# Mutating a minibinder against a Tissierellia histidine phosphatase family protein

The target is a histidine phosphatase family protein from Tissierellia bacterium.

Target sequence: MKVSFLRHAQTQANRDGILQGRTDTPISDIGVEQANEAAKKWKDISVDCVYCSPLLRARQTAEIVLKGRDVPVIFDDRLSERYFGEFQMRSVEDLLAAGFEWERSYSEYDYSLFGIESLGSVRDRVNSFLEDLKKEPFNHVLIISHGAVAMLFRLYFLGGKLLWDEQKIDNCHWVEYWLER

Starting binder sequence: MRRIPAIPAVLRFIAFVRKNYADEGFTSETLDRGLPVYLRDFAREEGLSPEETEELARRLEGYLWLRNQ

The predicted pose of the binder on its target:
Amino acid sequence: MKVSFLRHAQTQANRDGILQGRTDTPISDIGVEQANEAAKKWKDISVDCVYCSPLLRARQTAEIVLKGRDVPVIFDDRLSERYFGEFQMRSVEDLLAAGFEWERSYSEYDYSLFGIESLGSVRDRVNSFLEDLKKEPFNHVLIISHGAVAMLFRLYFLGGKLLWDEQKIDNCHWVEYWLER
Amino acid sequence: MRRIPAIPAVLRFIAFVRKNYADEGFTSETLDRGLPVYLRDFAREEGLSPEETEELARRLEGYLWLRNQ
């Protein structure tokens, strides 16, 4: 099964360096333009099913990218962004000042005191989603989701370390994987 | 011997940009566009070695990634 992972279109919070987590935020005007450009590239690509994060920015991205297409869209909470607890709608600078180290957050630090979801939790729900997806008869699925989820998709398919510099997907850009049943 | 710790150096860099380039605005786009100039000027002001500047550049890419969450 071909699995295409598309990161949602830009939000104003992305532009301003504000952590969103599971807070619903709309895509920006730039985000709308990004999604329209992605729609032009996707219009002729065969897709059997779309799995989308239930968060507004992912839903808005899906609506634009899939405009006029008769393809099933299934919302799945396991595709939601990492929960950032007390730091949701706060600056990345605030998170760094509190001692968060993105390179070490998966094994060396427990940020649960701030209510932040562990990367292990994100991994476990991504793995659960992908193991269920193996059971489906699809040839090509499109996933619309978020930055931290993108990292754990890469880890599932390619292995290696959770390093941000190896797992960068820009807004409204996508990567392709092969899910073996 | 002075080494710049990753997190404090990123925060000092951001404060430097906010102070010295306020007229350009402070967004992910202005940071991406201005990063070569901002980093060069900051490195000069702080007296960073080329190795320290390259390490800070890598950390700033991680910071920009976090901004895009």
């Amino acid at each position: 099964m071909k699995v295409s992972f598309l990161r949602h279109a830009q939000t104003q919070a992305n532009r301003d360096g504000i952590l969103q987590g599971r807070t619903d935020t709309p895509i920006s005007d730039i985000g709308v333009e990004q999604a329209n450009e992605a729609a032009k590239k996707w219009k002729d690509i065969s897709v059997d099913c779309v799995y989308c994060s239930p968060l507004l920015r992912a839903r808005q991205t899906a609506e634009i990218v899939l405009k006029g297409r008769d393809v099933p869209v299934i919302f799945d909470d396991r595709l939601s962004e990492r929960y950032f607890g007390e730091f949701q709608m706060r600056s990345v600078e605030d998170l760094l000042a509190a001692g968060f180290e993105w390179e070490r957050s998966y094994s060396e630090y427990d940020y649960s005191l701030f209510g932040i979801e562990s990367l292990g939790s994100v991994r476990d729900r991504v793995n659960s989603f992908l193991e269920d997806l193996k059971k489906e008869p699809f040839n090509h699925v499109l996933i619309i989701s978020h930055g931290a989820v993108a990292m754990l998709f890469r880890l599932y398919f390619l292995g290696g370390k959770l390093l941000w510099d190896e797992q960068k997907i820009d807004n409204c850009h996508w990567v392709e994987y092969w899910l073996e049943r | 011997m002075r080494r710049i710790p990753a997190i404090p150096a990123v925060l000092r860099f951001i404060a430097f940009v906010r102070k010295n380039y306020a007229d350009e605005g402070f967004t992910s786009e202005t940071l991406d566009r201005g990063l070569p100039v901002y980093l060069r000027d900051f490195a000069r002001e702080e007296g960073l070695s080329p190795e320290e500047t390259e390490e800070l550049a890598r950390r700033l890419e991680g910071y920009l990634w976090l901004r895009n969450q």

Every structure and effect on binding described here comes from computational prediction, and none has been measured.

Trial 1. With I14M+R58Q, predicted affinity falls relative to the starting design. In the binder's first helix, I14 only grazes the target's E93, and the longer methionine rests against it. In the third helix, position 58 stays at the edge of the target's W164 as either arginine or glutamine. Meanwhile, the salt bridge to E93 passes from the binder's R67 to its R18. That rearrangement may matter, but the loss cannot be assigned to either mutation. The starting design remains the baseline.

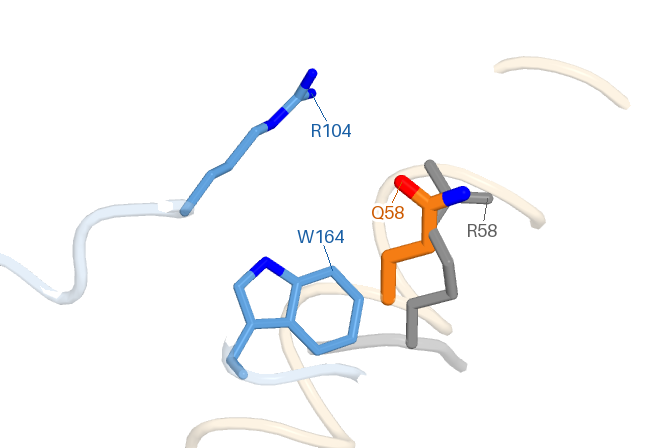
R58Q near the target's R104 and W164, with the old side chain in gray, the new one in orange and target residues in blue. These views use one predicted model apiece and draw its polar contacts as dashes; the text goes by what most predictions agree on, which may be fewer bonds.

Trial 2. R18E+E29A is predicted to be harmful. The binder's E29, in the second helix, has a hydrogen bond to the target's Q10 and a salt bridge with R15, and alanine can make neither. In the first helix, R18 lies just within reach of the target's E93, whereas glutamate makes no lasting contact. The binder's I7 also lets go of the target's L96, and L11 comes away from E93 and A97. Removing a favorable charge pair and putting an acid near E93 are both plausible costs. Neither mutation is kept.

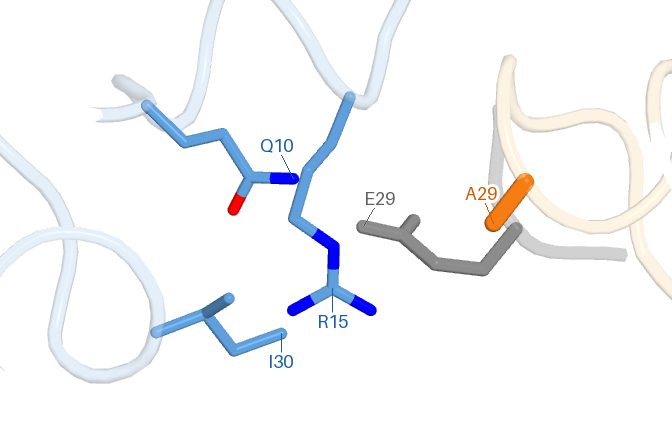
E29A with the target's Q10, R15 and I30.

Trial 3. R67K makes predicted affinity fall sharply. Near the end of the binder's third helix, R67 hydrogen-bonds to the backbone of the target's R15 and D16, lies against G17 and V92, and forms a salt bridge with E93. With lysine, the binder can no longer be placed reliably, so there are no new contacts to compare. Since the charge is preserved, the likelier loss is arginine's flat guanidinium group, with its broad surface and several hydrogen-bond donors. The baseline keeps R67.

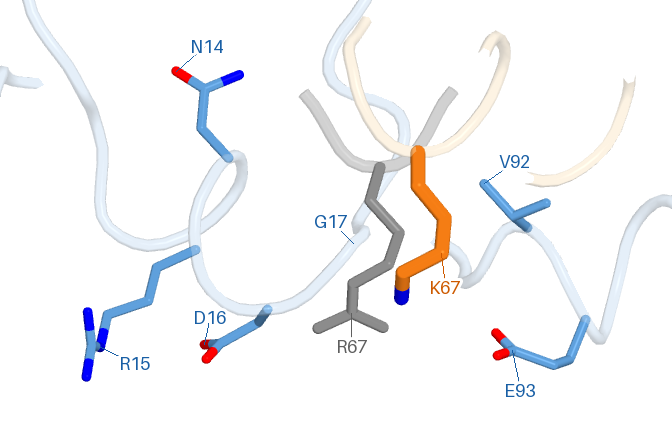
R67K with the target's N14, R15, D16, G17, V92 and E93.

Trial 4. W65F is predicted to be helpful. The tryptophan, in the binder's third helix, sits against the target's G147, M151, W164 and K168. Phenylalanine holds on to G147, M151 and W164 and trades K168 for Q167. Its neighbors adjust: the binder's L66 moves from the target's W102 to W164, Q69 leaves G147 and A148 for F84, and R58 reaches D165. A smaller, wholly nonpolar ring probably seats more easily beside the target's methionine and tryptophan. W65F joins the baseline.

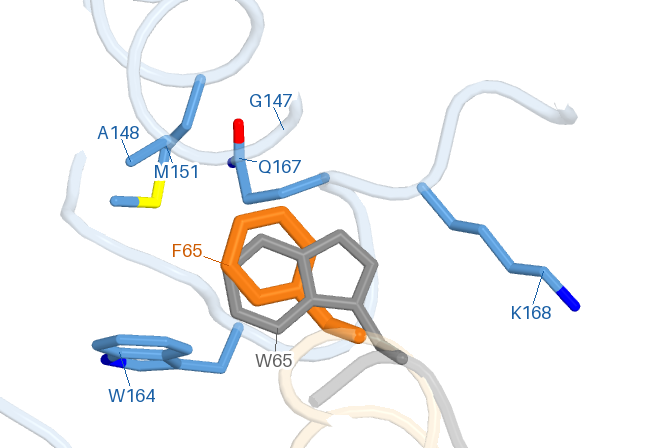
W65F with the target's G147, A148, M151, W164, Q167 and K168.

Trial 5. R67K, now in the F65 background, is predicted to be severely harmful. In this baseline the binder's arginine hydrogen-bonds to the backbone of the target's R15, covers G17 and V92, and pairs with E93. Lysine again leaves the complex without a dependable structure. The change at position 65 has not relaxed the requirement at 67, where a positive charge on a flexible chain appears to be insufficient. The mutation is dropped.

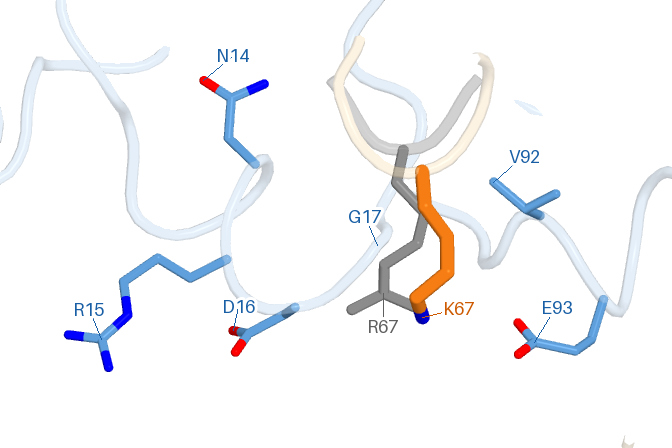
R67K in the F65 background, with the target's N14, R15, D16, G17, V92 and E93.

Trial 6. G62M+L66I brings a large fall in predicted affinity. Both positions are in the binder's third helix. G62 scarcely meets the target's W102 and W164, while methionine presses on both and on E103. L66 lies against the target's V92, F100 and W164, and isoleucine retains only V92 of these, adding W102. The binder's I7 and R59 lose their contacts with W102. The methionine may crowd the helix against the target, or the isoleucine may fit poorly, and this trial cannot separate the two. The baseline is unchanged.

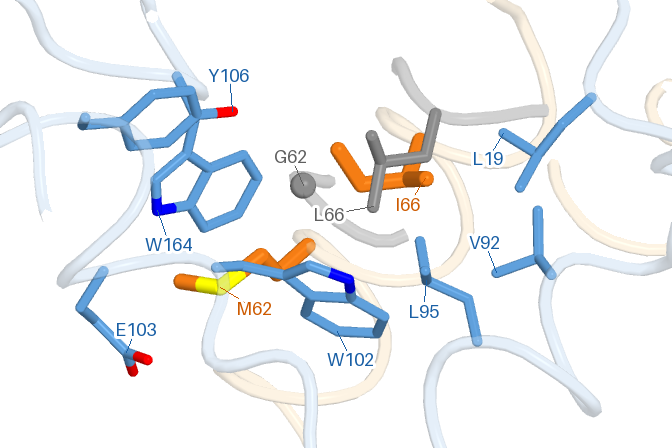
L66I and G62M with the target's L19, V92, L95, W102, E103, Y106 and W164.

Trial 7. I7V leaves predicted affinity about where it was. In the binder's first helix, isoleucine touches the target's L96, E101 and W102. Valine, one carbon smaller, gives up E101 but still reaches the two hydrophobic residues, which suggests that the E101 contact contributes little. With nothing gained, the baseline retains I7.

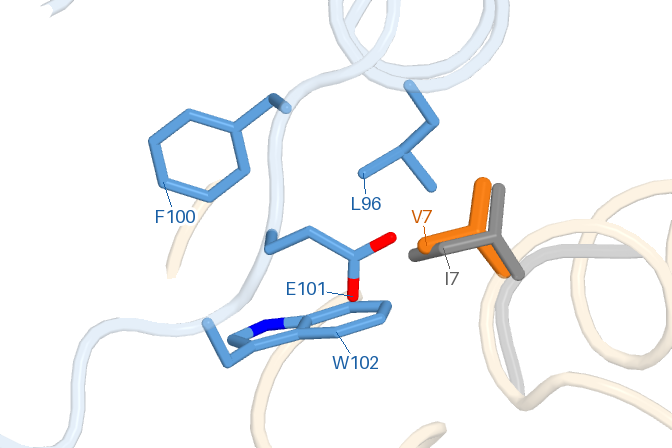
I7V with the target's L96, F100, E101 and W102.

Trial 8. With G62R, predicted affinity falls. Where the binder's glycine offers almost no contact, arginine lies against the target's W102, E103 and W164 and forms a salt bridge with E103, as does the binder's R59. However, R58 and E61 come away from the target's D165, and F65 leaves G147 while picking up K168. Arginine and the earlier methionine both add contacts in designs that fare worse, so a long side chain here probably disturbs the seating of the helix more than its contacts repay. G62 stays.

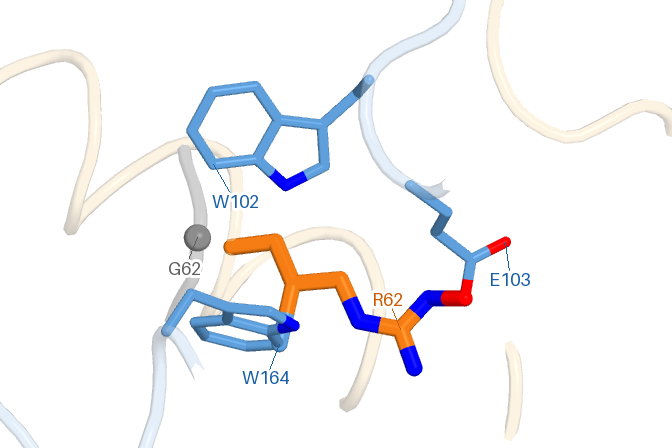
G62R with the target's W102, E103 and W164.

Trial 9. Predicted affinity rises with Y38F+R67F. Position 38, in the binder's second helix, has no persistent contact with the target as either residue. F67 keeps the packing on the target's G17 and V92 but gives up arginine's hydrogen bond to R15 and its salt bridge with E93. The binder also shifts on the target. Its R18 now touches E93 and hydrogen-bonds to the backbone of D16, and the backbone of its D23 bonds to R15, while I7 leaves the target's L96 and W102, and S28 loses its bond to N14. Position 67 therefore needs no charge in this setting. A flat group over G17, which arginine and phenylalanine offer and lysine lacks, would fit all the variants. Y38F could still contribute through the binder's fold, so the credit belongs to the pair, and both enter the baseline.

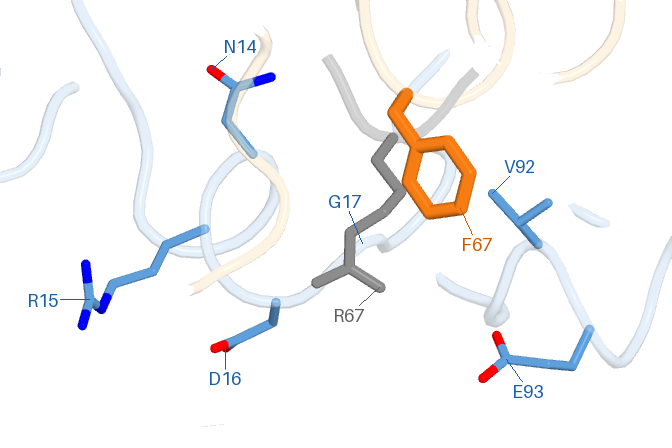
R67F with the target's N14, R15, D16, G17, V92 and E93.

Trial 10. L66I on its own is predicted to be very harmful. In the shifted complex, the binder's L66 occupies a hydrophobic pocket formed by the target's F84, V92, L95, F100 and W102. Isoleucine keeps V92, L95 and F100 but misses F84 and W102. Nearby, the binder's Y63 loses its hydrogen bond to the W102 backbone, and E61 leaves the target's L163. The two side chains are isomers, so shape is the likely cause: isoleucine branches next to the backbone, leucine farther out where it can fill the pocket. This may also explain part of trial 6, although that baseline was different. L66 is retained.

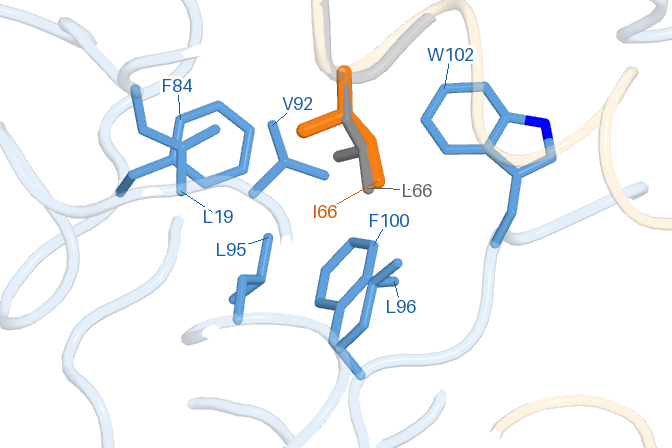
L66I with the target's L19, F84, V92, L95, L96, F100 and W102.

Trial 11. F65Y lowers predicted affinity. The binder's F65 is by now surrounded by the target's W102, M151, L162, L163, W164 and Q167. Tyrosine gains a hydrogen bond to the target's E103, but of the old packing only M151 survives. Satisfying the hydroxyl seems to draw the ring out of its largely hydrophobic site. Taken with the tryptophan result, this suggests a preference for a compact ring with no polar group. The baseline keeps phenylalanine.

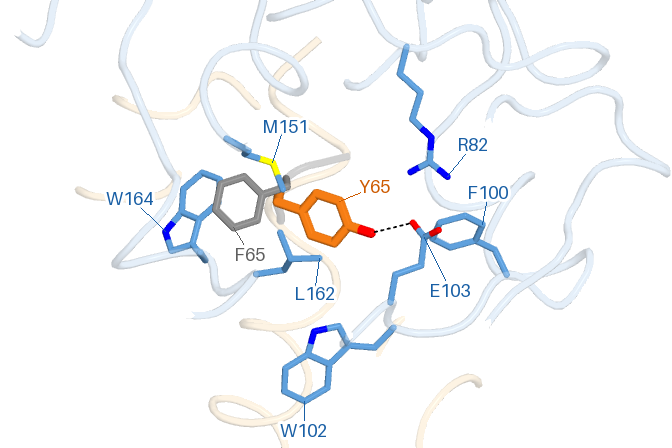
F65Y with the target's R82, F100, W102, E103, M151, L162 and W164.

Trial 12. D32Y is predicted to be harmful. In the binder's second helix, D32 forms a salt bridge with the target's K168. Tyrosine lies against K168 and W164 but cannot pair with the lysine's charge. The binder's S28 also leaves W164, and F26 comes off the target's D16 and G17, though E29 gains a contact with D170. The lost charge pair and the displacement of neighbors by a bulky ring could both contribute. D32 stays.

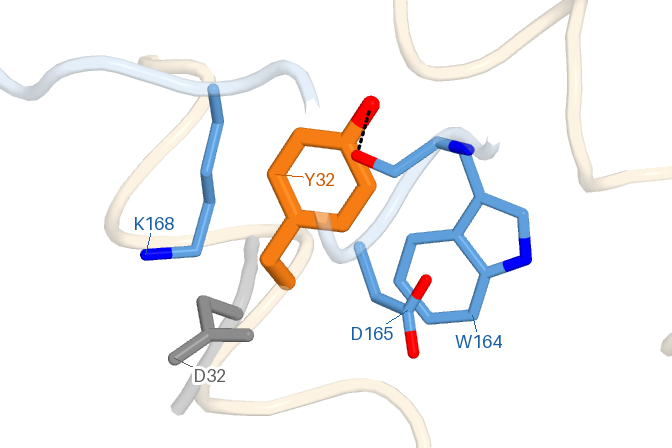
D32Y with the target's W164, D165 and K168.

Trial 13. For G34A, predicted affinity rises. Neither glycine nor alanine at this position in the binder's second helix keeps any contact with the target. Elsewhere, the binder's D32 gains a hydrogen bond to the target's W164, while L11, R18 and T27 lose packing on A97, E93 and R15, respectively. These changes do not clearly explain the gain. Alanine favors a helix much more than glycine does, so it may steady the segment that presents D32. G34A is carried into the baseline.

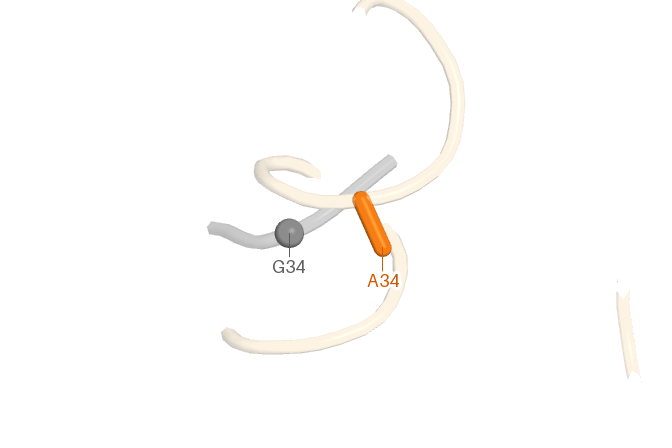
G34A, with no target residue close enough to be drawn.

Trial 14. L11S+L31F produces a steep fall in predicted affinity. The binder's L11, in the first helix, rests on the target's E93 and L96, and L31, in the second, rests on W164. Neither replacement maintains contact. The effects reach the binder's C terminus, where the backbone of Q69 exchanges hydrogen bonds to the target's R7 and N14 for one to R57. Serine is probably too small and polar to stand in for leucine, and phenylalanine may not fit beside W164, but their shares of the loss are unknown. Both leucines remain.

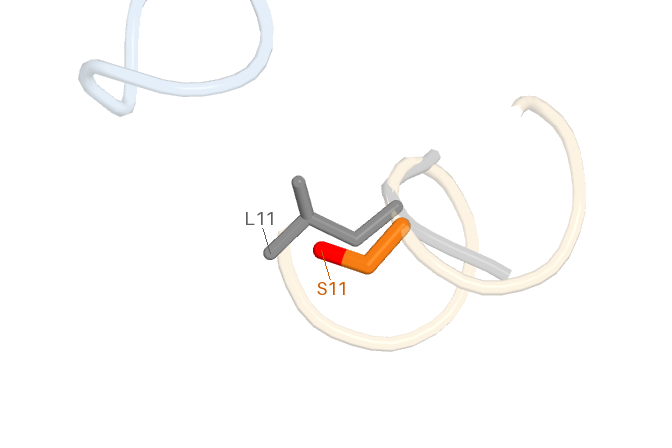
L11S, with the old binder laid onto the new pose and no target residue close enough to be drawn.

Trial 15. V10A is predicted to be harmless, with no clear gain. Valine in the binder's first helix sits against the target's L96, which alanine only brushes. The binder's I7 picks up the target's G99, and Y63 loses its packing on E103. Since the binder's I7 and L11 also cover L96, the valine's contribution may be largely redundant. The baseline continues with V10.

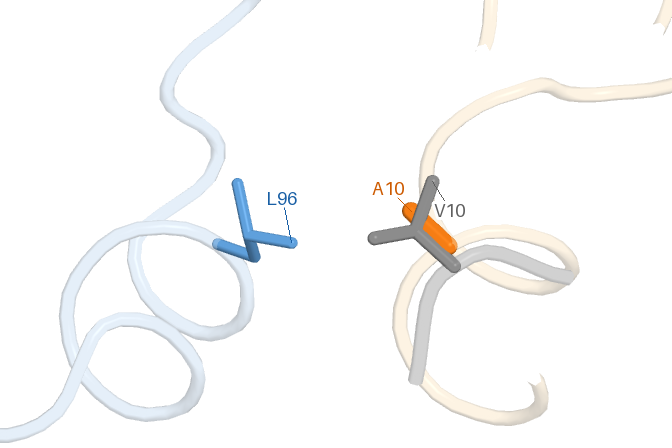
V10A with the target's L96.

Trial 16. D41Q makes no appreciable difference to predicted affinity. This position in the binder's second helix does not engage the target as either aspartate or glutamine, so removing its charge has little at the interface to disturb. The mutation is not adopted.

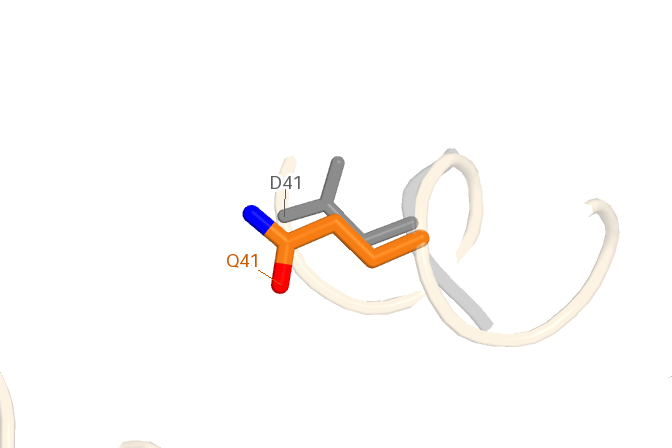
D41Q, with no target residue close enough to be drawn.

The best design is the baseline from trial 13, which carries G34A+Y38F+W65F+R67F. Its predicted affinity is far above that of the starting design, and its interface is modelled with confidence.

Final binder sequence: MRRIPAIPAVLRFIAFVRKNYADEGFTSETLDRALPVFLRDFAREEGLSPEETEELARRLEGYLFLFNQ

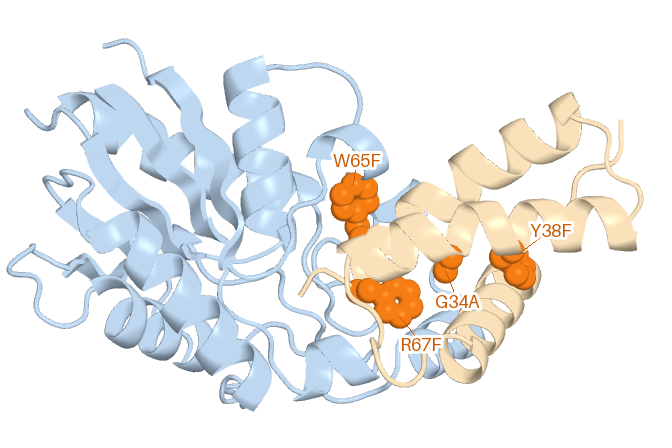
The whole final complex, with the target in pale blue, the binder in pale orange and the side chains that differ from the start as orange spheres.

Against this target, the predictions favor a closely fitted hydrophobic patch at the end of the binder's third helix. Position 65 does best with phenylalanine, lying among the target's W102, M151, L163 and W164. Position 66 calls for leucine in the pocket of F84, V92, L95, F100 and W102. Position 67 appears to need a flat side chain over G17 and V92, with phenylalanine, introduced alongside F38, in the best design. Glycine at 62 seems to leave this helix room to settle.

Around that patch, the predictions favor an acid at binder position 32 facing the target's K168, and a helix-forming alanine at 34. The leucines at 11 and 31, against the target's L96 and W164, are worth keeping, though they were only changed together. In the final model, the binder's R18 pairs with the target's E93, Y63 hydrogen-bonds to W102 and E103, and N68 and Q69 bond to the region around R7, H8, N14 and Q20, but none of these was mutated alone. Binder positions 7 and 10 tolerate somewhat smaller nonpolar residues, and 41 tolerates losing its charge.

The changes to avoid are lysine at 67, isoleucine at 66, tyrosine or a return to tryptophan at 65, a long side chain at 62, and an aromatic in place of the acid at 32. In these predictions, an added hydrogen bond or salt bridge does not make up for disturbing the fit of the third helix.